Side-chain swaps in a minibinder against a Comamonas glyoxalase

The site on this Comamonas glyoxalase posed a mixed chemical problem: nonpolar side chains lay among acidic and basic ones, and covering the former risked stripping water from the latter. Structures and binding outcomes alike were computed, not measured in a laboratory.

Target sequence: MLSHILLGTNNLEASRQFYDAVLGILGAPSASHIQVNGFERHVWDHDGTRLMIATPRDGQPCTHYNGFTLGFKTTSIEQLHRALDAALAHGGVAIEDPAGWRKAPGNDRYLAYVRDPAGHKLCLMFREIWAQPALAGTTA

Starting 86-residue minibinder: VSRRGRRERRREERRAEVRQIYRTNPRYAMQVRVYAHLVAAGIMKPDPNGLPFAYGPSDLAVLAASPLTPAEERLYAQQAEIYARQ

In silico complex, binder last:
Amino acid sequence: MLSHILLGTNNLEASRQFYDAVLGILGAPSASHIQVNGFERHVWDHDGTRLMIATPRDGQPCTHYNGFTLGFKTTSIEQLHRALDAALAHGGVAIEDPAGWRKAPGNDRYLAYVRDPAGHKLCLMFREIWAQPALAGTTA
Amino acid sequence: VSRRGRRERRREERRAEVRQIYRTNPRYAMQVRVYAHLVAAGIMKPDPNGLPFAYGPSDLAVLAASPLTPAEERLYAQQAEIYARQ
Repeated sequence: MLSHILLGTNNLEASRQFYDAVLGILGAPSASHIQVNGFERHVWDHDGTRLMIATPRDGQPCTHYNGFTLGFKTTSIEQLHRALDAALAHGGVAIEDPAGWRKAPGNDRYLAYVRDPAGHKLCLMFREIWAQPALAGTTA
Repeated sequence: VSRRGRRERRREERRAEVRQIYRTNPRYAMQVRVYAHLVAAGIMKPDPNGLPFAYGPSDLAVLAASPLTPAEERLYAQQAEIYARQ
């Protein structure tokens, strides 16, 4: 569905260190560097989607907005907490309800909310169905 | 073992796993203390769909009764400002 997401930042190196650490836990390789018309970007390719960070093209300070959330899949609660630890160690801030289970129709979800160094709200999420790619064919 | 029995055991295992994570990581203790203070102040309400993690209402009340450290106060202030704008 998505080709890419580009997030603005006022501190490209701080944001790069954050996403290298977090996305590295999620299985992405370290960022690639690219330049587009003299503007630096860091790029992560993971799970068929590209995440990029850059300073704003118009030279104005980056902002973030209320109501934005970017969700990342995790394969387990253990991986989720490793990613959360990495986020907190690299300038992230845990926000809202602490990481934990939430009721949902069909299945419960495990999630945590964190702001990245630029203030963008992220969600780390685990659903048990994601850790079990083939549901329950029982062999009797 | 019935399907319901397996679900109940799995939920209990999940709760035990979360309790262990919170008990062994001091960074999460800071977050939970700040959260307890925000809830006690009426600034934040727990997610109504949230399941118990490591702390129930009485545990949160105990945590909110002790003063925050300077680092915890900074986190509290940041979050209180965000929620006050909403």

Each design was made from, and compared with, the best so far, called the incumbent. All swaps were in the binder, and target residues are marked as such.

Design 1. Swapping Glu17 to Tyr, Gly50 to Leu and Gln86 to Leu was predicted to give a far poorer binder than the starting design. Glu17 had rested against target Ile77, while Gly50 and Gln86 had only grazed the target. Leucine may have strained a loop that relied on glycine's flexibility, but no reliable bound structure emerged to test this.

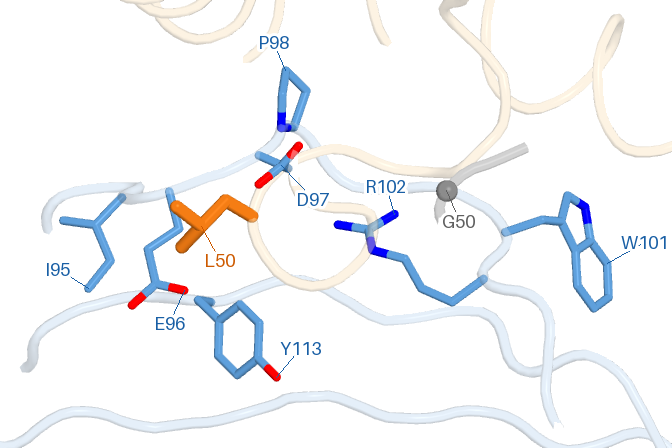
Gly50 to Leu, overlaid on the earlier pose near target Trp101 and Arg102, with the old residue gray, the new orange and the target's residues blue. Here and below, any dashes link polar atoms that lie close in one sampled model; only those that persist from model to model count as bonds in the text.

Design 2. With Phe53 to Met, Gln79 to Met and Ile82 to Lys, the modelled grip on the target loosened. Phe53 had lain against target Pro98, and Gln79 had hydrogen-bonded to the backbone of target Ala94. The variant could not be placed with confidence, but it lacked that ring and that amide, and Lys82 may have been repelled by target Arg115.

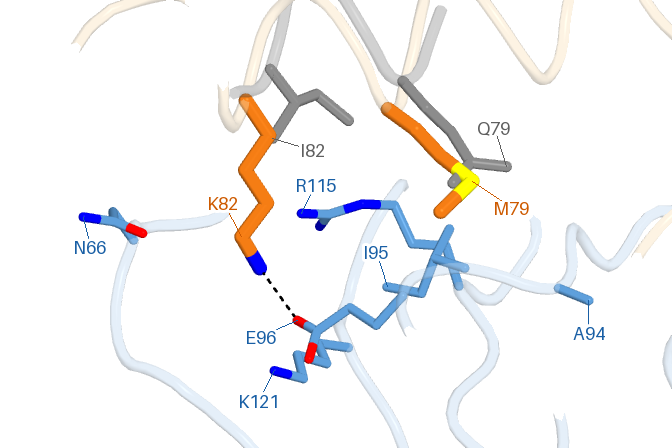
Gln79 to Met and Ile82 to Lys, with target Ala94, Ile95 and Arg115.

Design 3. Arg10 to Tyr, Asp47 to Asn and Leu51 to Val produced predicted binding about equivalent to the incumbent's and were not kept. Tyr10 gained contact with target Glu128, whereas Asn47 lost the salt bridge to target Arg102. Val51 preserved leucine's packing and its backbone hydrogen bond with target Trp101. The effects may have been small or have cancelled.

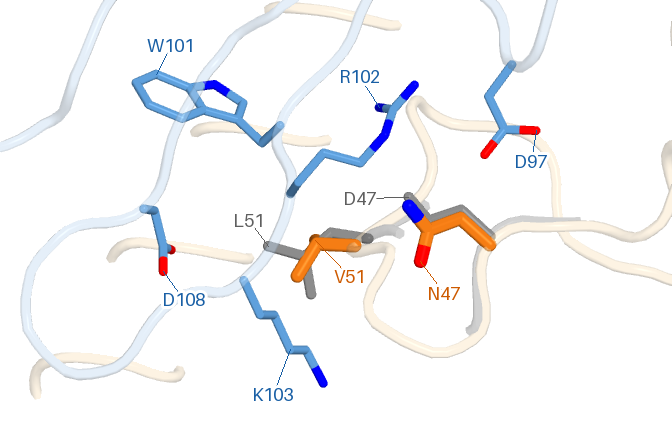
Leu51 to Val and Asp47 to Asn, with target Asp97, Trp101 and Arg102.

Design 4. Ile21 to Gln and Asp47 to Arg were predicted to make the binder tighter. Position 47 traded a salt bridge with target Arg102 for one with target Glu96, keeping its backbone hydrogen bond to target Asp97. Gln21 met target His81 as isoleucine had, although binder Tyr28 lost its hydrogen bonding to that histidine. Arginine plausibly suited the acidic loop, but neither swap was isolated. Both were carried forward.

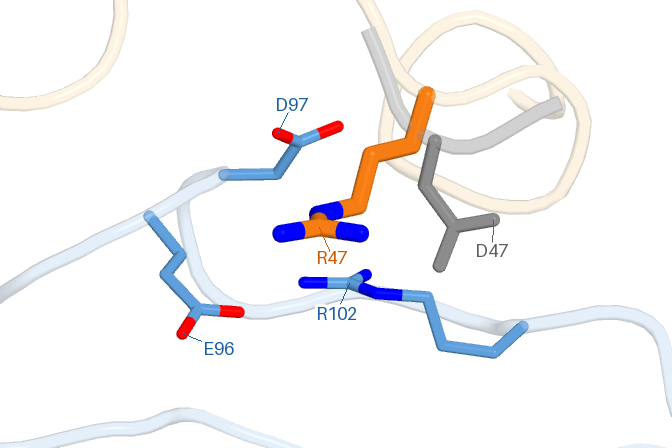
Asp47 to Arg, with target Glu96, Asp97 and Arg102.

Design 5. The variant combining Arg11 to Met, Arg14 to Ser and Tyr35 to Thr was expected to bind far less tightly than the incumbent. Arg14 had formed salt bridges with target Asp108 and Glu128, and Tyr35 had hydrogen-bonded to target Asp97. The new binding geometry was uncertain, but serine and threonine were probably too short to reach those partners.

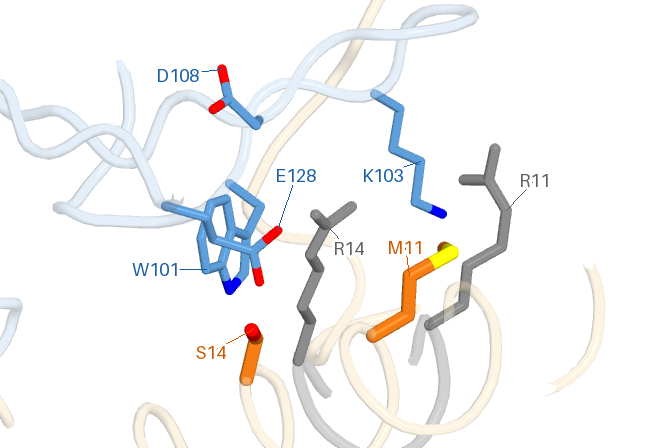
Arg14 to Ser and Arg11 to Met, with target Lys103, Asp108 and Glu128.

Design 6. Arg11 to Met, Val18 to Leu and Asn49 to Arg were predicted to leave a much poorer binder. Asn49 had hydrogen-bonded to the backbone of target Lys103, a fit the longer arginine may have spoiled. Removing Arg11's positive charge from beside that lysine evidently did not rescue the combination, which yielded no dependable complex.

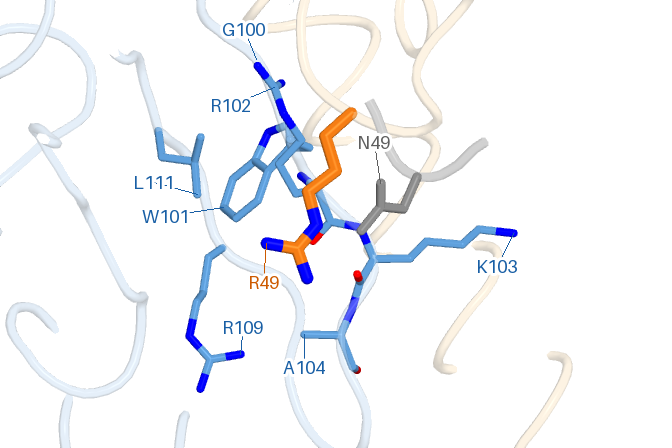
Asn49 to Arg, overlaid on the earlier pose near target Arg102 and Lys103.

Design 7. With Lys45 to Glu, Leu51 to Gln and Phe53 to Trp, the computed grip neither tightened nor loosened appreciably, and the incumbent stayed. Positions 45 and 51 had marginal contact at most, before or after. Trp53 lost phenylalanine's packing against target Trp101 and Lys103, and the contacts did not explain why this was tolerated.

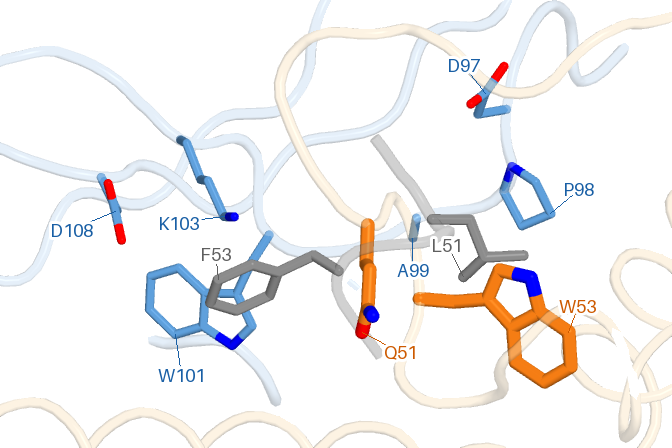
Leu51 to Gln and Phe53 to Trp, with target Trp101 and Lys103.

Design 8. Arg14 to Lys, Tyr28 to Glu and Gln78 to Tyr produced far looser predicted binding. Tyr28 had lain against target His81 and hydrogen-bonded to the backbone of target Ala99. Glutamate replaced that ring with a charge that is costly to bury, and lysine may have bridged Arg14's acidic partners less well. Without a trustworthy structure, both explanations remained conjecture.

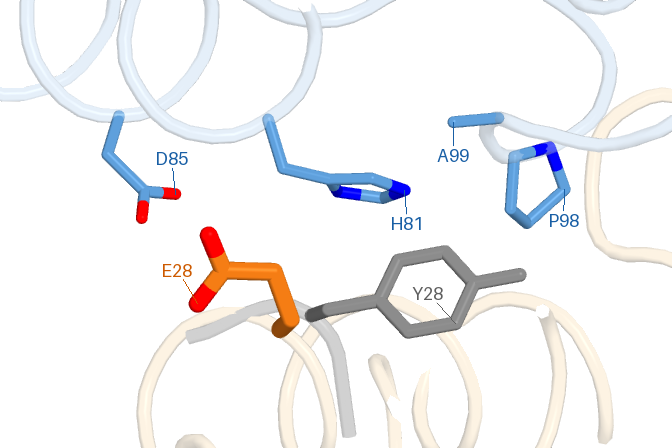
Tyr28 to Glu, overlaid on the earlier pose near target His81, Asp85 and Ala99.

Design 9. Val32 to Phe, Leu51 to Asp and Ile82 to Met made the binder far looser in the prediction. Val32 had sat against target Pro98, where phenylalanine may have been too bulky, and Asp51 may have been repelled by target Asp97. The new contacts could not be established.

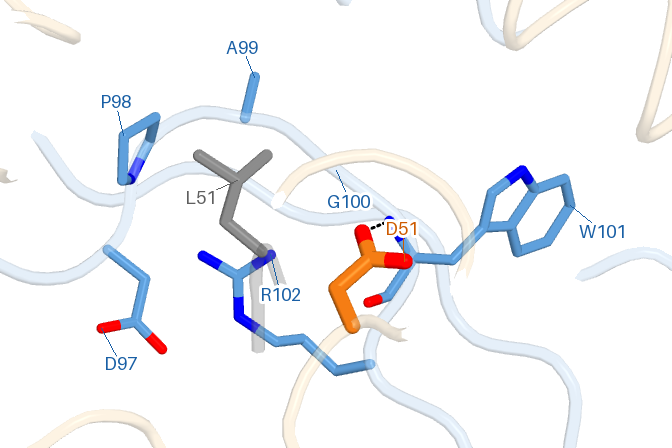
Leu51 to Asp, with target Asp97, Trp101 and Arg102.

Design 10. The variant with Gln21 to Leu, Asn25 to Phe and Ile82 to Glu was expected to bind far more tightly than the incumbent. Leu21 reached target Ile77 as well as His81. Phe25 exchanged a hydrogen bond to target Asp85 for packing across target His81, Arg82 and Asp85. Binder Glu82 formed a salt bridge with target Arg115, where isoleucine had scarcely engaged the surface. Broader nonpolar cover and charge pairing may both have contributed, and all three swaps were kept.

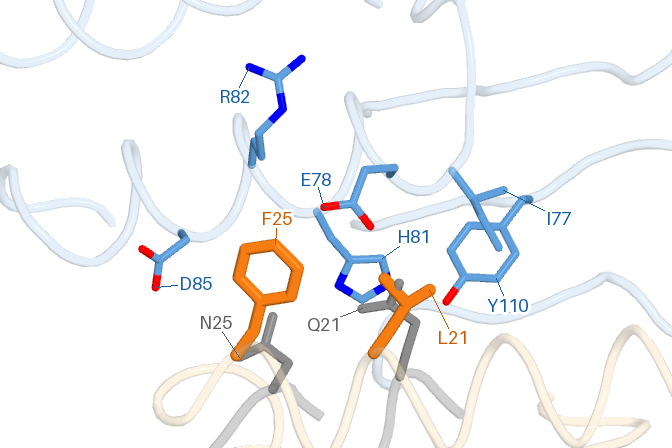
Gln21 to Leu and Asn25 to Phe, with target Ile77, His81, Arg82 and Asp85.

Design 11. Against the incumbent, Gln20 to Arg, Tyr55 to Phe and Ser58 to Glu were predicted to give a better binder. Gln20 had lacked a lasting partner, whereas Arg20 formed a salt bridge with target Glu78. This was the likeliest cause, since positions 55 and 58 made no steady contact before or after, though indirect effects remained possible. All three were carried forward.

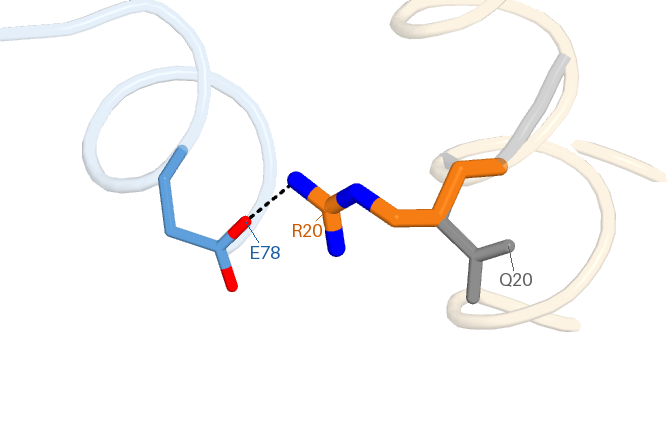
Gln20 to Arg, with target Glu78.

Design 12. With Val32 to Gly, Phe53 to Tyr and Gln78 to Ala, the modelled grip loosened. Val32 and Phe53 had both covered target Pro98, but Gly32 hardly reached it and Tyr53 lay against target Trp101 and Lys103 instead. Ala78 lost only a glancing contact. Uncovering the proline was a plausible cause, and glycine may also have destabilized its helix.

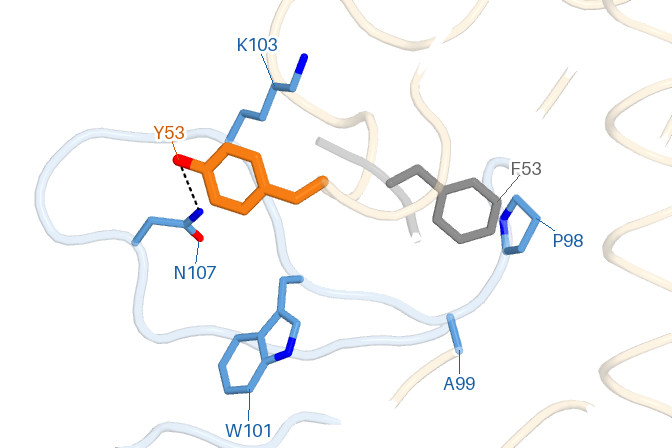
Phe53 to Tyr, with target Pro98, Trp101 and Lys103.

Design 13. Leu21 to Gln and Arg27 to Phe produced much looser computed binding. Gln21 still met target Ile77 and His81 but not Glu78, whose salt bridge with binder Arg20 also disappeared. Phe27 kept the packing against target Leu88 and Ala89 but could not pair with the charge of target Asp85. The lost ion pairs probably mattered, though the swaps could not be separated.

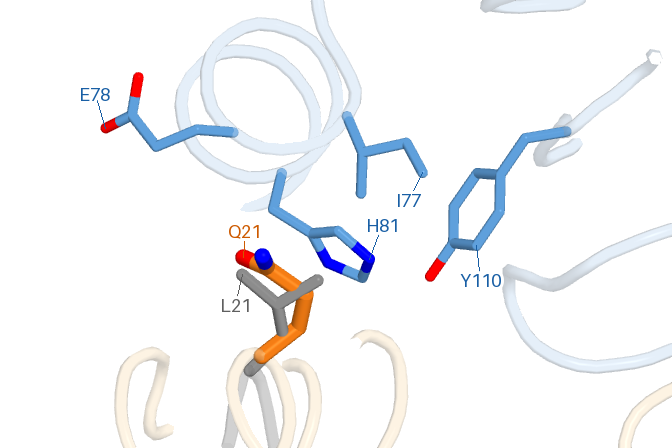
Leu21 to Gln, with target Ile77, Glu78 and His81.

Design 14. Arg14 to Ala and Arg20 to Glu were predicted to make the binder looser. Ala14 gave up target Trp101, Asp108 and Glu128, while Glu20 lost target Glu78, whose charge it now shared. The binder shifted and found new contacts, including a hydrogen bond from Glu17 to target Trp101, which may have cushioned the loss.

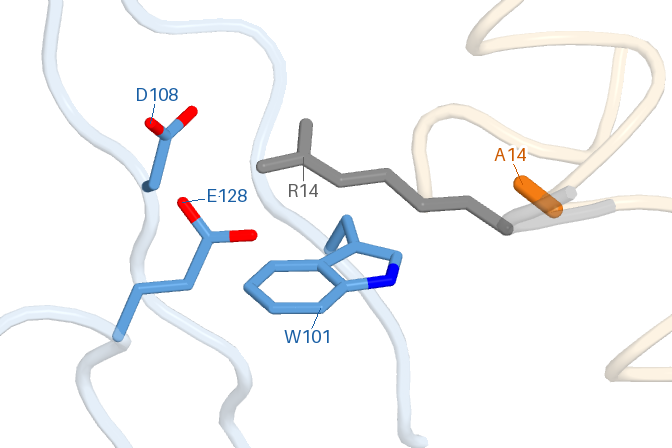
Arg14 to Ala, with target Trp101, Asp108 and Glu128.

Design 15. The variant with Arg27 to Tyr and Gln78 to Leu was expected to bind far less tightly. Leu78 settled against target Val93, and Tyr27 covered target Asp85, Leu88 and Ala89, but the salt bridge to that aspartate was gone. As in design 13, an aromatic ring appeared a poor substitute for arginine's charge.

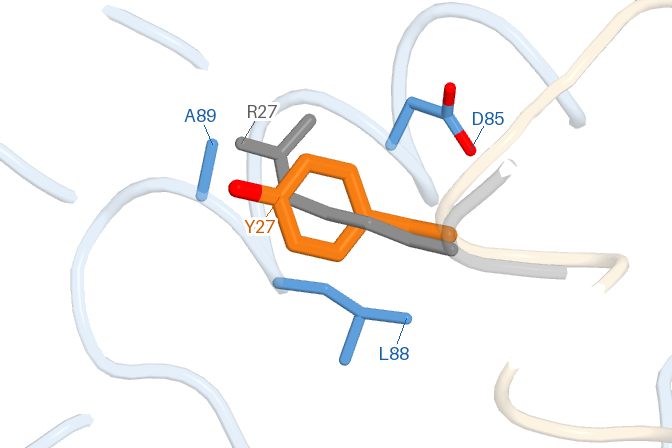
Arg27 to Tyr, with target Asp85, Leu88 and Ala89.

Design 16. Arg14 to Ile and Leu21 to Phe were predicted to leave a far poorer binder. Ile14 retained none of arginine's contacts. Phe21 stayed on target Ile77 and His81, but both it and binder Arg20 lost target Glu78. The drop exceeded that in design 14, which lacked the same salt bridges, so the larger ring may have added a penalty.

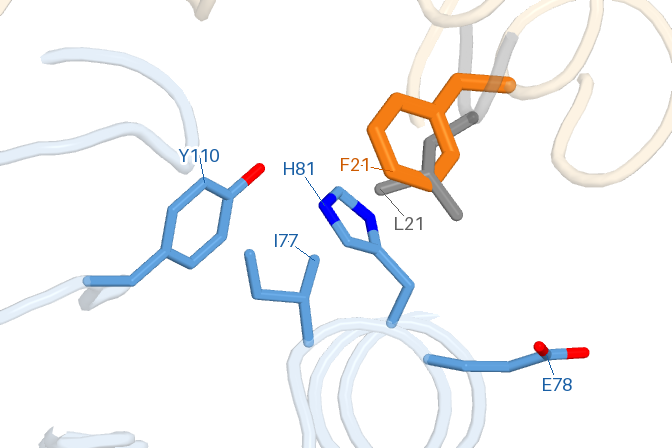
Leu21 to Phe, with target Ile77, Glu78 and His81.

Design 11 was the best overall, with a confidently modelled interface and far better predicted binding than the start. Its net swaps were Gln20 to Arg, Ile21 to Leu, Asn25 to Phe, Asp47 to Arg, Tyr55 to Phe, Ser58 to Glu and Ile82 to Glu.

Final sequence: VSRRGRRERRREERRAEVRRLYRTFPRYAMQVRVYAHLVAAGIMKPRPNGLPFAFGPEDLAVLAASPLTPAEERLYAQQAEEYARQ

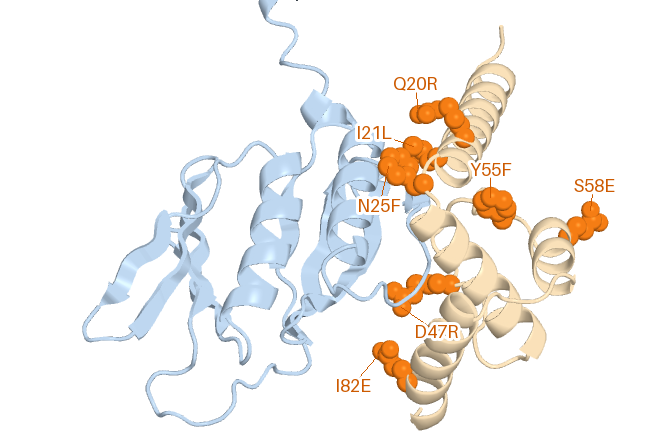
The final complex, with the target pale blue, the binder pale orange and side chains that differ from the start as orange spheres.

The predictions favored nonpolar packing supported by complementary charges, although grouped swaps left each position's role an inference. On the target helix, they favored a medium aliphatic side chain at binder position 21 against target Ile77 and His81, with aromatic rings at 25 and 28 also meeting that histidine. Target Pro98 was covered by binder Tyr28, Gln31, Val32, Tyr35 and Phe53, while binder Asn49 and Gln79 hydrogen-bonded to the target backbone.

The favored charges were binder arginines at 14 (facing target Asp108 and Glu128), 20 (target Glu78), 27 (target Asp85) and 47 (target Glu96), with glutamate at 82 (target Arg115). Binder loop positions 51 and 53 tolerated some substitutions. The predictions disfavored designs that replaced Arg14, traded Arg27 for a ring, made position 28 acidic, or departed from leucine at 21 or valine at 32.